# Mutating a minibinder against a Roseivivax Hpt domain-containing protein

Target, an Hpt domain-containing protein from Roseivivax: MAPISMLAPQEPARLDIEILSDLYGDMGPSAAEEAVCRAMEELALRLAEAERAFRGDDWLELGNGLRRVTAIARQIGMVGLVRVARDCRACLEAGDSVALAATLARLLRTGEKSLLALWDRPGLLP

Starting minibinder: MSKRISGKELNAKIRKLGEALIRRVERLNGKTVTAEEIAELVRESAREVGLPPKIRFMIFREFVDQEGDVSLETAKKIIKEVAEELSQ

Predicted complex (target, then binder):
């Protein structure tokens, strides 16, 4: 499959800007900035824990971590990450170890790109 | 809070953040610290010195990258190194 990124830059992660805008409108900028930063901190922790759970074959803890990642990602509009987390959960539930490893690797990369996209977005975090 | 600060002033605050964070680590009970504990201490220290969330996240990420909990001495070394890098 020809990479579409050669013709147009592919956005590193998908953010739902309307969700973020609604959060800022509901809470005000200062409270929203704090909430977003705390969510980013929590997300980074849960991704690292999910990776460790996978390496340690702790499938219960991996499932818990994936559910937490999904919830946090949804809260701050990381819609691409939500989708990858769902795929990863499906592989775990199906017992498909090869697909699980592949989707977990994708989850970790998408999570990192999503954090960077949010961190770099102009006007969101001063 | 909304005022931009000079690079020199920002660097001074980052160094103060490192110092405040090290003091908080030194007061911890136990022999190790988790990334979650560091996150709380960084938030408190950043609030004390008046730094924005981006700086606090940069420091926090160094601890997430560690394998497991870190000794208090290692935590202080990381804090010193990161504060020096960010304040240059």
């Amino acid at each position: 499959m020809a990479p579409i990124s050669m013709l147009a830059p592919q956005e590193p992660a998908r953010l739902d800007i309307e969700i973020l805008s609604d959060l800022y409108g509901d809470m005000g900028p200062s409270a929203a900035e704090e909430a977003v930063c705390r969510a980013m901190e929590e997300l980074a922790l849960r991704l690292a824990e999910a990776e460790r759970a996978f390496r340690g074959d702790d499938w219960l803890e991996l499932g818990n971590g994936l559910r937490r990642v999904t919830a946090i990602a949804r809260q701050i509009g990381m819609v691409g990450l939500v989708r990858v987390a769902r795929d990863c959960r499906a592989c775990l539930e199906a017992g498909d170890s090869v697909a699980l490893a592949a989707t977990l690797a994708r989850l970790l990369r998408t999570g990192e790109k999503s954090l960077l996209a949010l961190w770099d977005r102009p006007g969101l975090l001063p | 809070m909304s005022k931009r600060i000079s690079g020199k002033e920002l660097n001074a605050k980052i160094r103060k953040l490192g110092e405040a964070l090290i003091r908080r680590v030194e007061r911890l009970n136990g022999k190790t610290v988790t990334a979650e504990e560091i996150a709380e201490l960084v938030r408190e220290s950043a609030r004390e010195v008046g730094l924005p969330p981006k700086i606090r996240f940069m420091i926090f990420r160094e601890f997430v990258d560690q394998e497991g909990d870190v000794s208090l001495e290692t935590a202080k070394k990381i804090i010193k190194e990161v504060a020096e890098e960010l304040s240059q």

All structures and effects described here are model predictions, untested by experiment.

## Aspartate in place of Met1

Aspartate at the binder's N-terminus is predicted to weaken binding. Neither residue touches the target steadily, so the effect is probably indirect: binder Glu36 switches its salt bridge from target Arg46 to Arg52, and binder Arg43 leaves target Arg38.

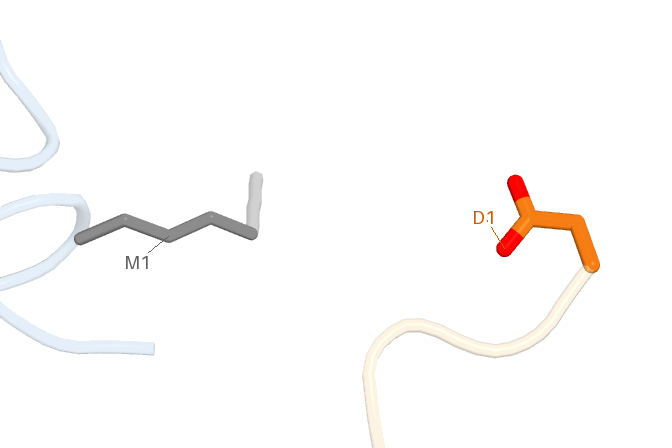
Aspartate in place of Met1, old binder overlaid on the new pose, with the old side chain gray, the new orange, and no target residue (blue elsewhere) near enough to draw. Each close-up shows one of several predicted models, with close polar atoms joined by dashes; the text goes by what most predictions agree on, which may be fewer bonds.

## Histidine in place of Ala39, tyrosine in place of Lys54

Histidine in helix 2 with tyrosine in helix 3 gives a large predicted loss and no reliable pose. Ala39 only grazes target Glu41, whereas Lys54 lies against target Trp119 and hydrogen-bonds to its backbone. Losing that bond may matter, but the two mutations cannot be separated.

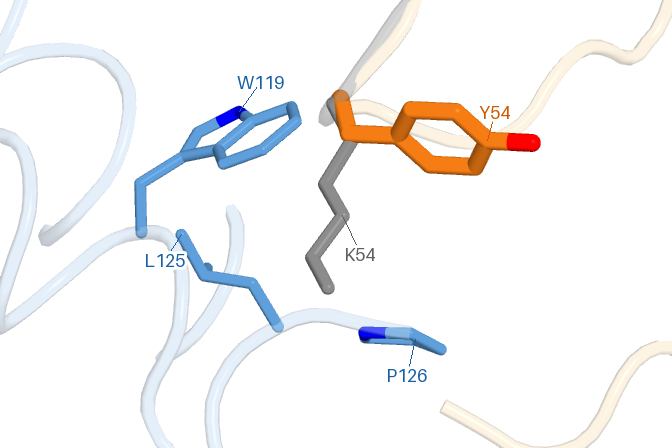
Tyrosine in place of Lys54, overlaid on the earlier pose, with target Trp119, Leu125 and Pro126.

## Threonine in place of Arg56

With threonine at this helix 3 position, the variant is expected to be a weaker binder. Arginine forms salt bridges with target Glu34 and Glu41 and rests on Cys37. Threonine, short and uncharged, scarcely reaches Glu41.

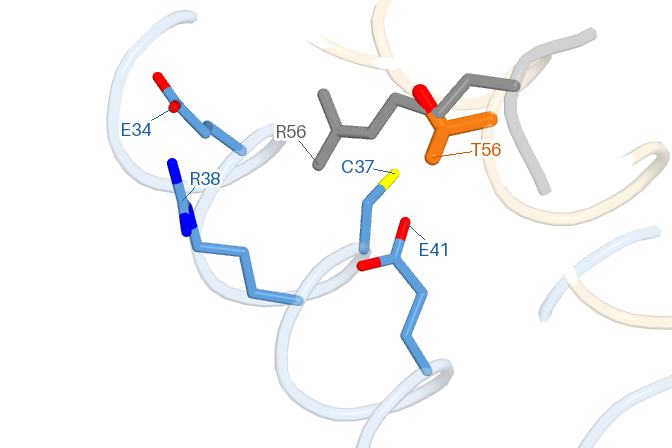
Threonine in place of Arg56, with target Glu34, Cys37, Arg38 and Glu41.

## Glutamate in place of Pro53

Glutamate early in helix 3 makes the variant much less likely to bind, by the model, and its placement is uncertain. Proline sits against target Cys37, and a carboxylate here may be repelled by nearby target Glu33 and Glu34.

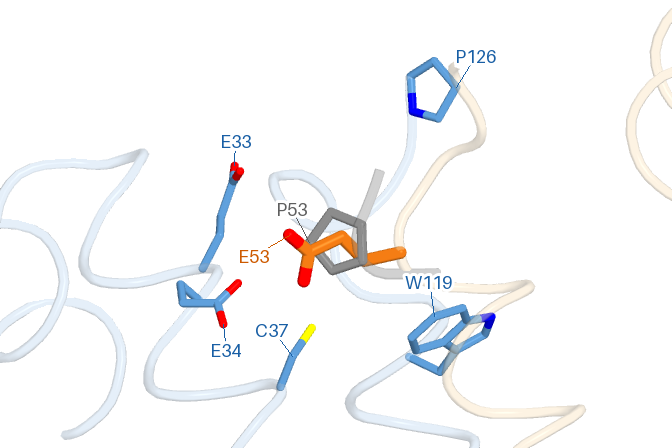
Glutamate in place of Pro53, with target Glu33, Glu34, Cys37, Trp119 and Pro126.

## Alanine in place of Leu17

Alanine in helix 1 is predicted to strengthen binding, and this variant becomes the incumbent. Neither side chain contacts the target consistently, so the interface offers no explanation.

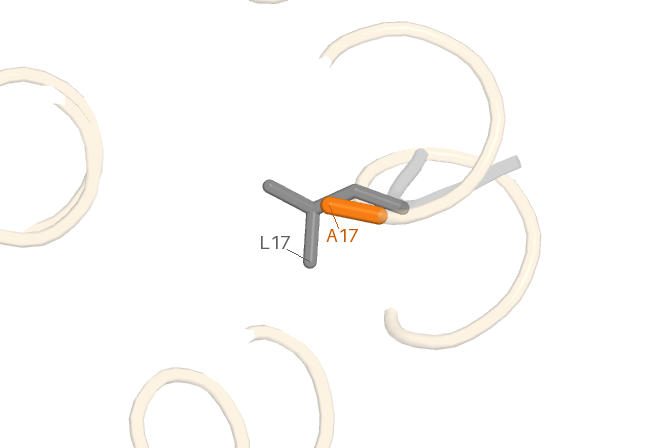
Alanine in place of Leu17, with no target residue near enough to draw.

## Tryptophan in place of Glu67

Tryptophan in the loop after helix 3 is predicted to be neutral, and Glu67 stays. Its salt bridge to target Arg55 gives way to a glancing contact with Arg52. Elsewhere, binder Arg43 gains a bridge to target Glu42 while binder Arg56 loses one to target Glu41, so the changes may cancel.

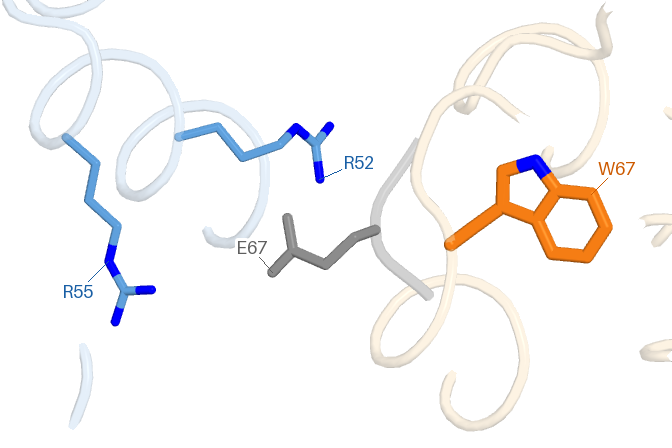
Tryptophan in place of Glu67, with target Arg52 and Arg55.

## Threonine in place of Ser2, leucine in place of Ala39

Threonine near the N-terminus and leucine in helix 2 bring a predicted gain, and both join the incumbent. Position 2 has no steady target contact either way, while leucine now reaches target Glu41, although binder Phe60 loses touch with target Leu45. The added packing is a plausible cause, but neither mutation is tried alone.

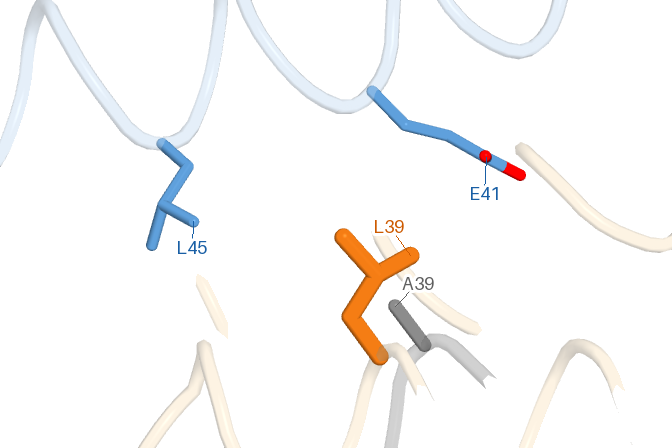
Leucine in place of Ala39, with target Glu41 and Leu45.

## Methionine in place of Leu39, isoleucine in place of Lys54

Methionine at 39 with isoleucine at 54 is predicted to weaken binding greatly. Methionine keeps target Glu41 and adds Glu42. Isoleucine still touches target Trp119 and Leu125, but loses Pro126 and the hydrogen bond to the Trp119 backbone. Suspicion falls on losing lysine's reach and amino group, though again two residues change.

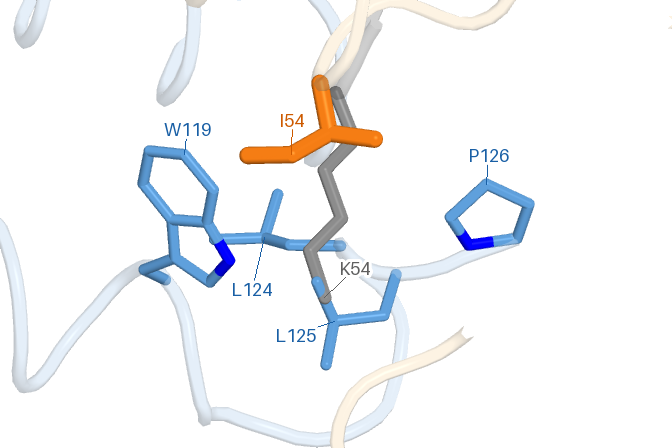
Isoleucine in place of Lys54, with target Trp119, Leu124, Leu125 and Pro126.

## Lysine in place of Phe60

Lysine in helix 3 is predicted to be strongly deleterious, leaving no dependable pose. The phenyl ring lies against target Glu41, near Ala44 and Leu45. Despite that glutamate's charge, the site appears to prefer nonpolar packing to a cation.

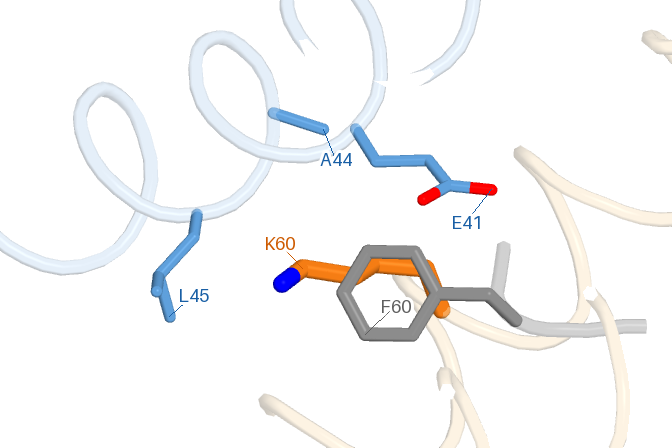
Lysine in place of Phe60, with target Glu41, Ala44 and Leu45.

## Lysine in place of Arg43, aspartate in place of Phe57

With lysine in helix 2 and aspartate in helix 3, the variant is expected to be a far weaker binder and cannot be placed reliably. Arg43 pairs with target Glu41, and Phe57 covers target Met40, Glu41 and Trp119. Burying aspartate there looks costly, though the lysine may also contribute.

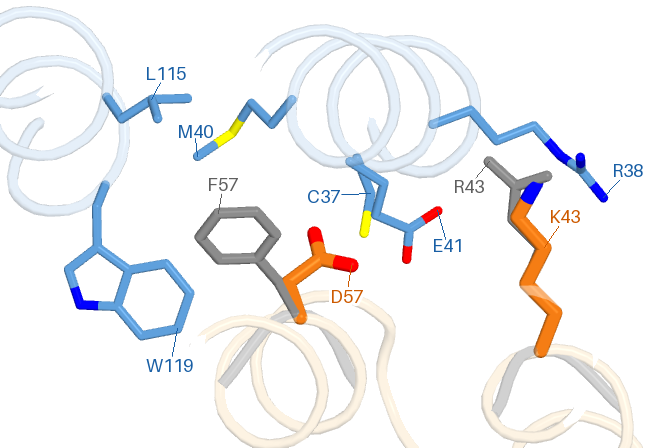
Lysine in place of Arg43 and aspartate in place of Phe57, overlaid on the earlier pose, with target Cys37, Arg38, Met40, Glu41, Leu115 and Trp119.

## Leucine in place of Phe57

Leucine at 57 leaves predicted binding about the same, so the incumbent keeps phenylalanine. It preserves the packing against target Met40, Glu41 and Trp119, suggesting that hydrophobic bulk matters more here than aromaticity.

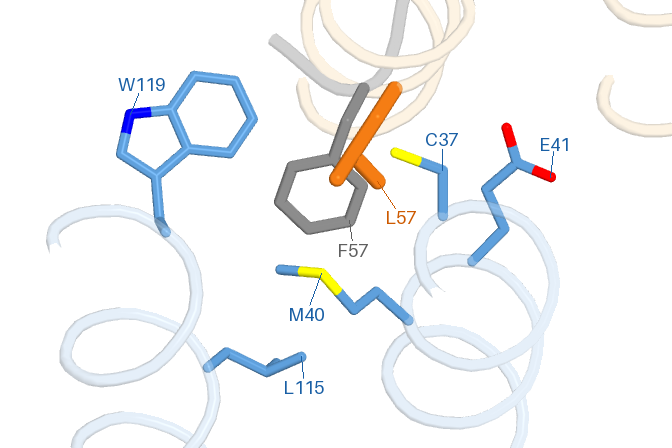
Leucine in place of Phe57, with target Cys37, Met40, Glu41, Leu115 and Trp119.

## Glycine in place of Arg56

For glycine at 56 the predicted loss is large, and no convincing pose emerges. Like threonine, it cannot bridge to target Glu34 and Glu41, and its flexibility may also loosen helix 3.

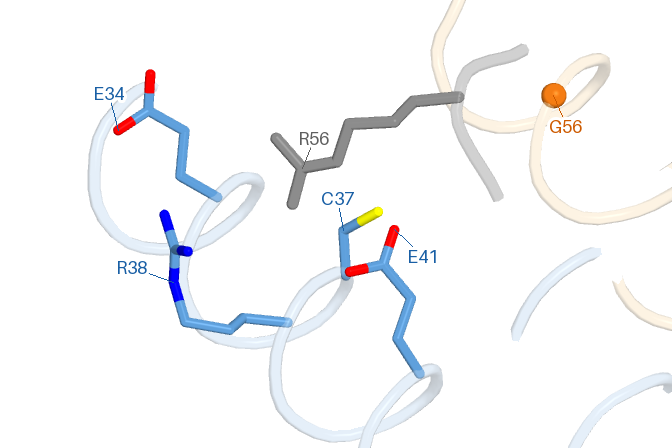
Glycine in place of Arg56, with target Glu34, Cys37, Arg38 and Glu41.

## Tryptophan in place of Met58

Tryptophan in helix 3 is predicted to be beneficial and enters the incumbent. Both side chains meet target Trp119, but the broader indole may seat the binder better. Binder Pro53 now touches target Pro126, and the backbone of binder Lys54 gains hydrogen bonds to target Trp119 and the Pro126 backbone.

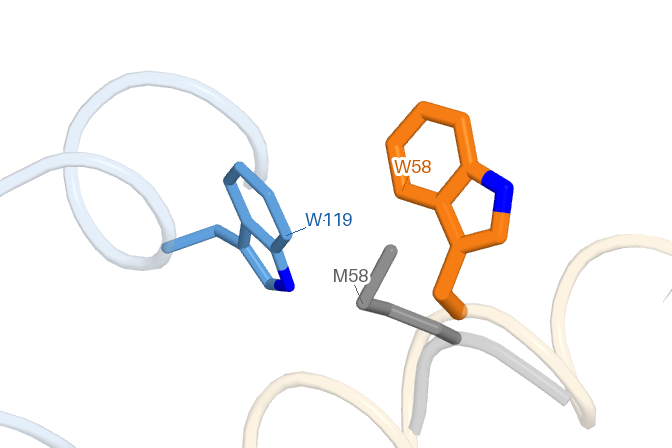
Tryptophan in place of Met58, with target Trp119.

## Tryptophan in place of Glu67, with Trp58 present

On this incumbent, tryptophan at 67 is predicted to weaken binding. It gives up the bridge to target Arg55 and finds no lasting partner, while binder Pro53 and the Lys54 backbone let go of target Pro126. A mutation's effect evidently can depend on its background.

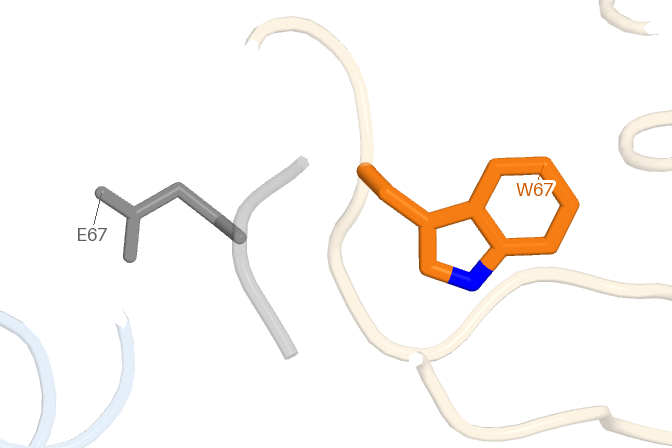
Tryptophan in place of Glu67, old binder overlaid on the new pose, with no target residue near enough to draw.

## Glutamine in place of Arg47

Glutamine in helix 2 makes the variant less likely to bind, by the model. Removing a positive charge near target Arg38 might seem helpful, but glutamine makes no steady contact, and the backbone bond between binder Lys54 and target Pro126 disappears. The local contacts do not explain this.

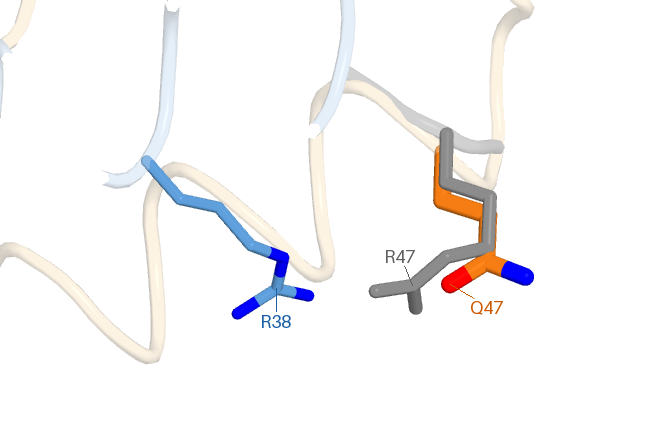
Glutamine in place of Arg47, with target Arg38.

## Valine in place of Arg43

Valine at 43 produces a large predicted loss. Arginine bridges to target Glu41 and lies against target Arg38 despite their like charges. Valine keeps only packing on Glu41, so the missing charge and reach are likely causes. The backbone bond to target Pro126 also goes.

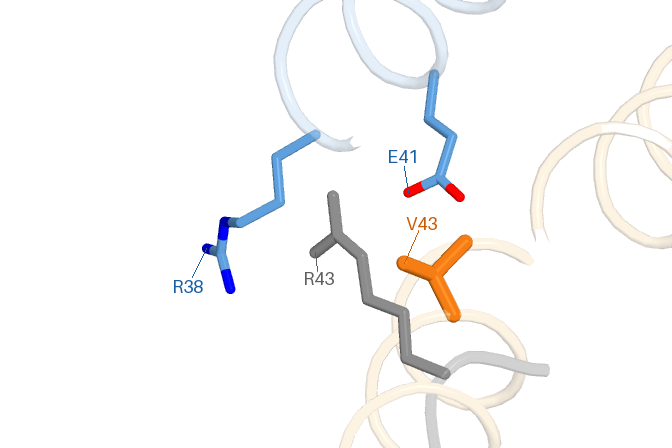
Valine in place of Arg43, with target Arg38 and Glu41.

## Asparagine in place of Thr2, glutamine in place of Arg43

Asparagine at 2 with glutamine at 43 is predicted to weaken binding sharply. In the incumbent, Thr2 rests on target Pro126; asparagine does not. Glutamine merely brushes target Glu41, and the pose shifts. This fits a need for Arg43, although position 2 may share responsibility.

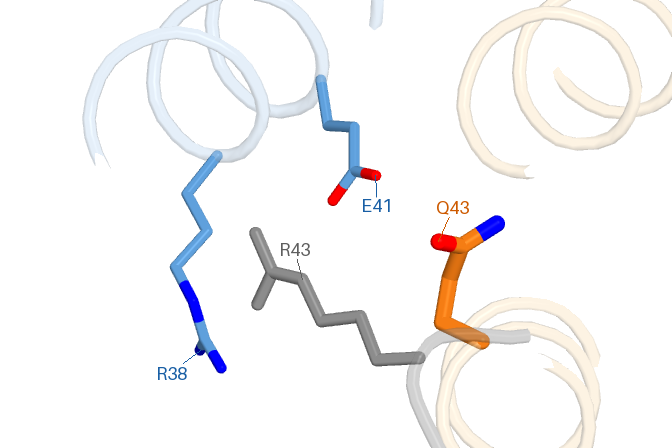
Glutamine in place of Arg43, with target Arg38 and Glu41.

## Glutamine in place of Glu36, aspartate in place of Gly68

Glutamine in helix 2 and aspartate in the loop after helix 3 are expected to give a weaker binder. Glutamine stays on target Leu45 and escapes repulsion from Glu49, but forfeits the Arg46 salt bridge. Aspartate just grazes target Arg52, where glycine had no steady contact. Contacts with target Pro126 also thin out, and either mutation could be responsible.

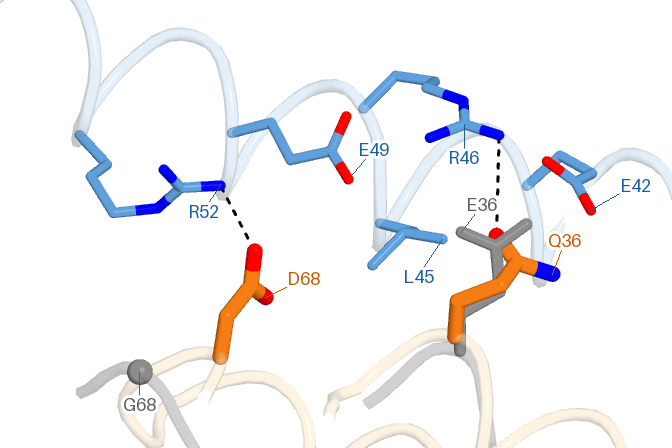
Glutamine in place of Glu36 and aspartate in place of Gly68, with target Glu42, Leu45, Arg46, Glu49 and Arg52.

## What this target wants from a binder

The best design carries Thr2, Ala17, Leu39 and Trp58. It has a confidently modelled interface and is expected to be a much stronger binder than the start.

Final sequence: MTKRISGKELNAKIRKAGEALIRRVERLNGKTVTAEEILELVRESAREVGLPPKIRFWIFREFVDQEGDVSLETAKKIIKEVAEELSQ

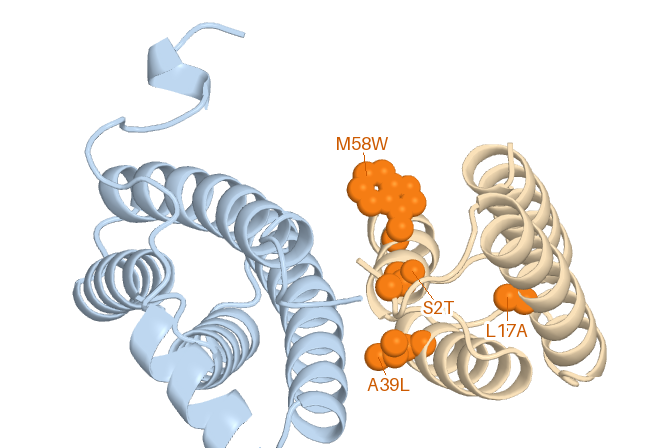
The final complex, target pale blue and binder pale orange, with side chains that differ from the start as orange spheres.

The predictions favor arginines at binder positions 43 and 56, both pairing with target Glu41 and the latter also with Glu34. They also favor nonpolar packing: Pro53 on target Cys37, Leu39 and Phe60 on target Glu41, phenylalanine or leucine at 57 over target Met40 and Trp119, and tryptophan at 58 against Trp119.

Lysine at 54 appears to secure the target's C-terminal end, from Trp119 to Pro126, though it is never mutated alone. At the edges, the model supports keeping binder Glu36 and Glu67 opposite target Arg46 and Arg55. Binder Ala17 and Arg47 are preferred for reasons the contacts leave unclear.

The predictions argue against shortening or neutralizing Arg43 or Arg56, against placing charge at 53, 57 or 60, and against assuming that every like-charge neighbor is worth removing.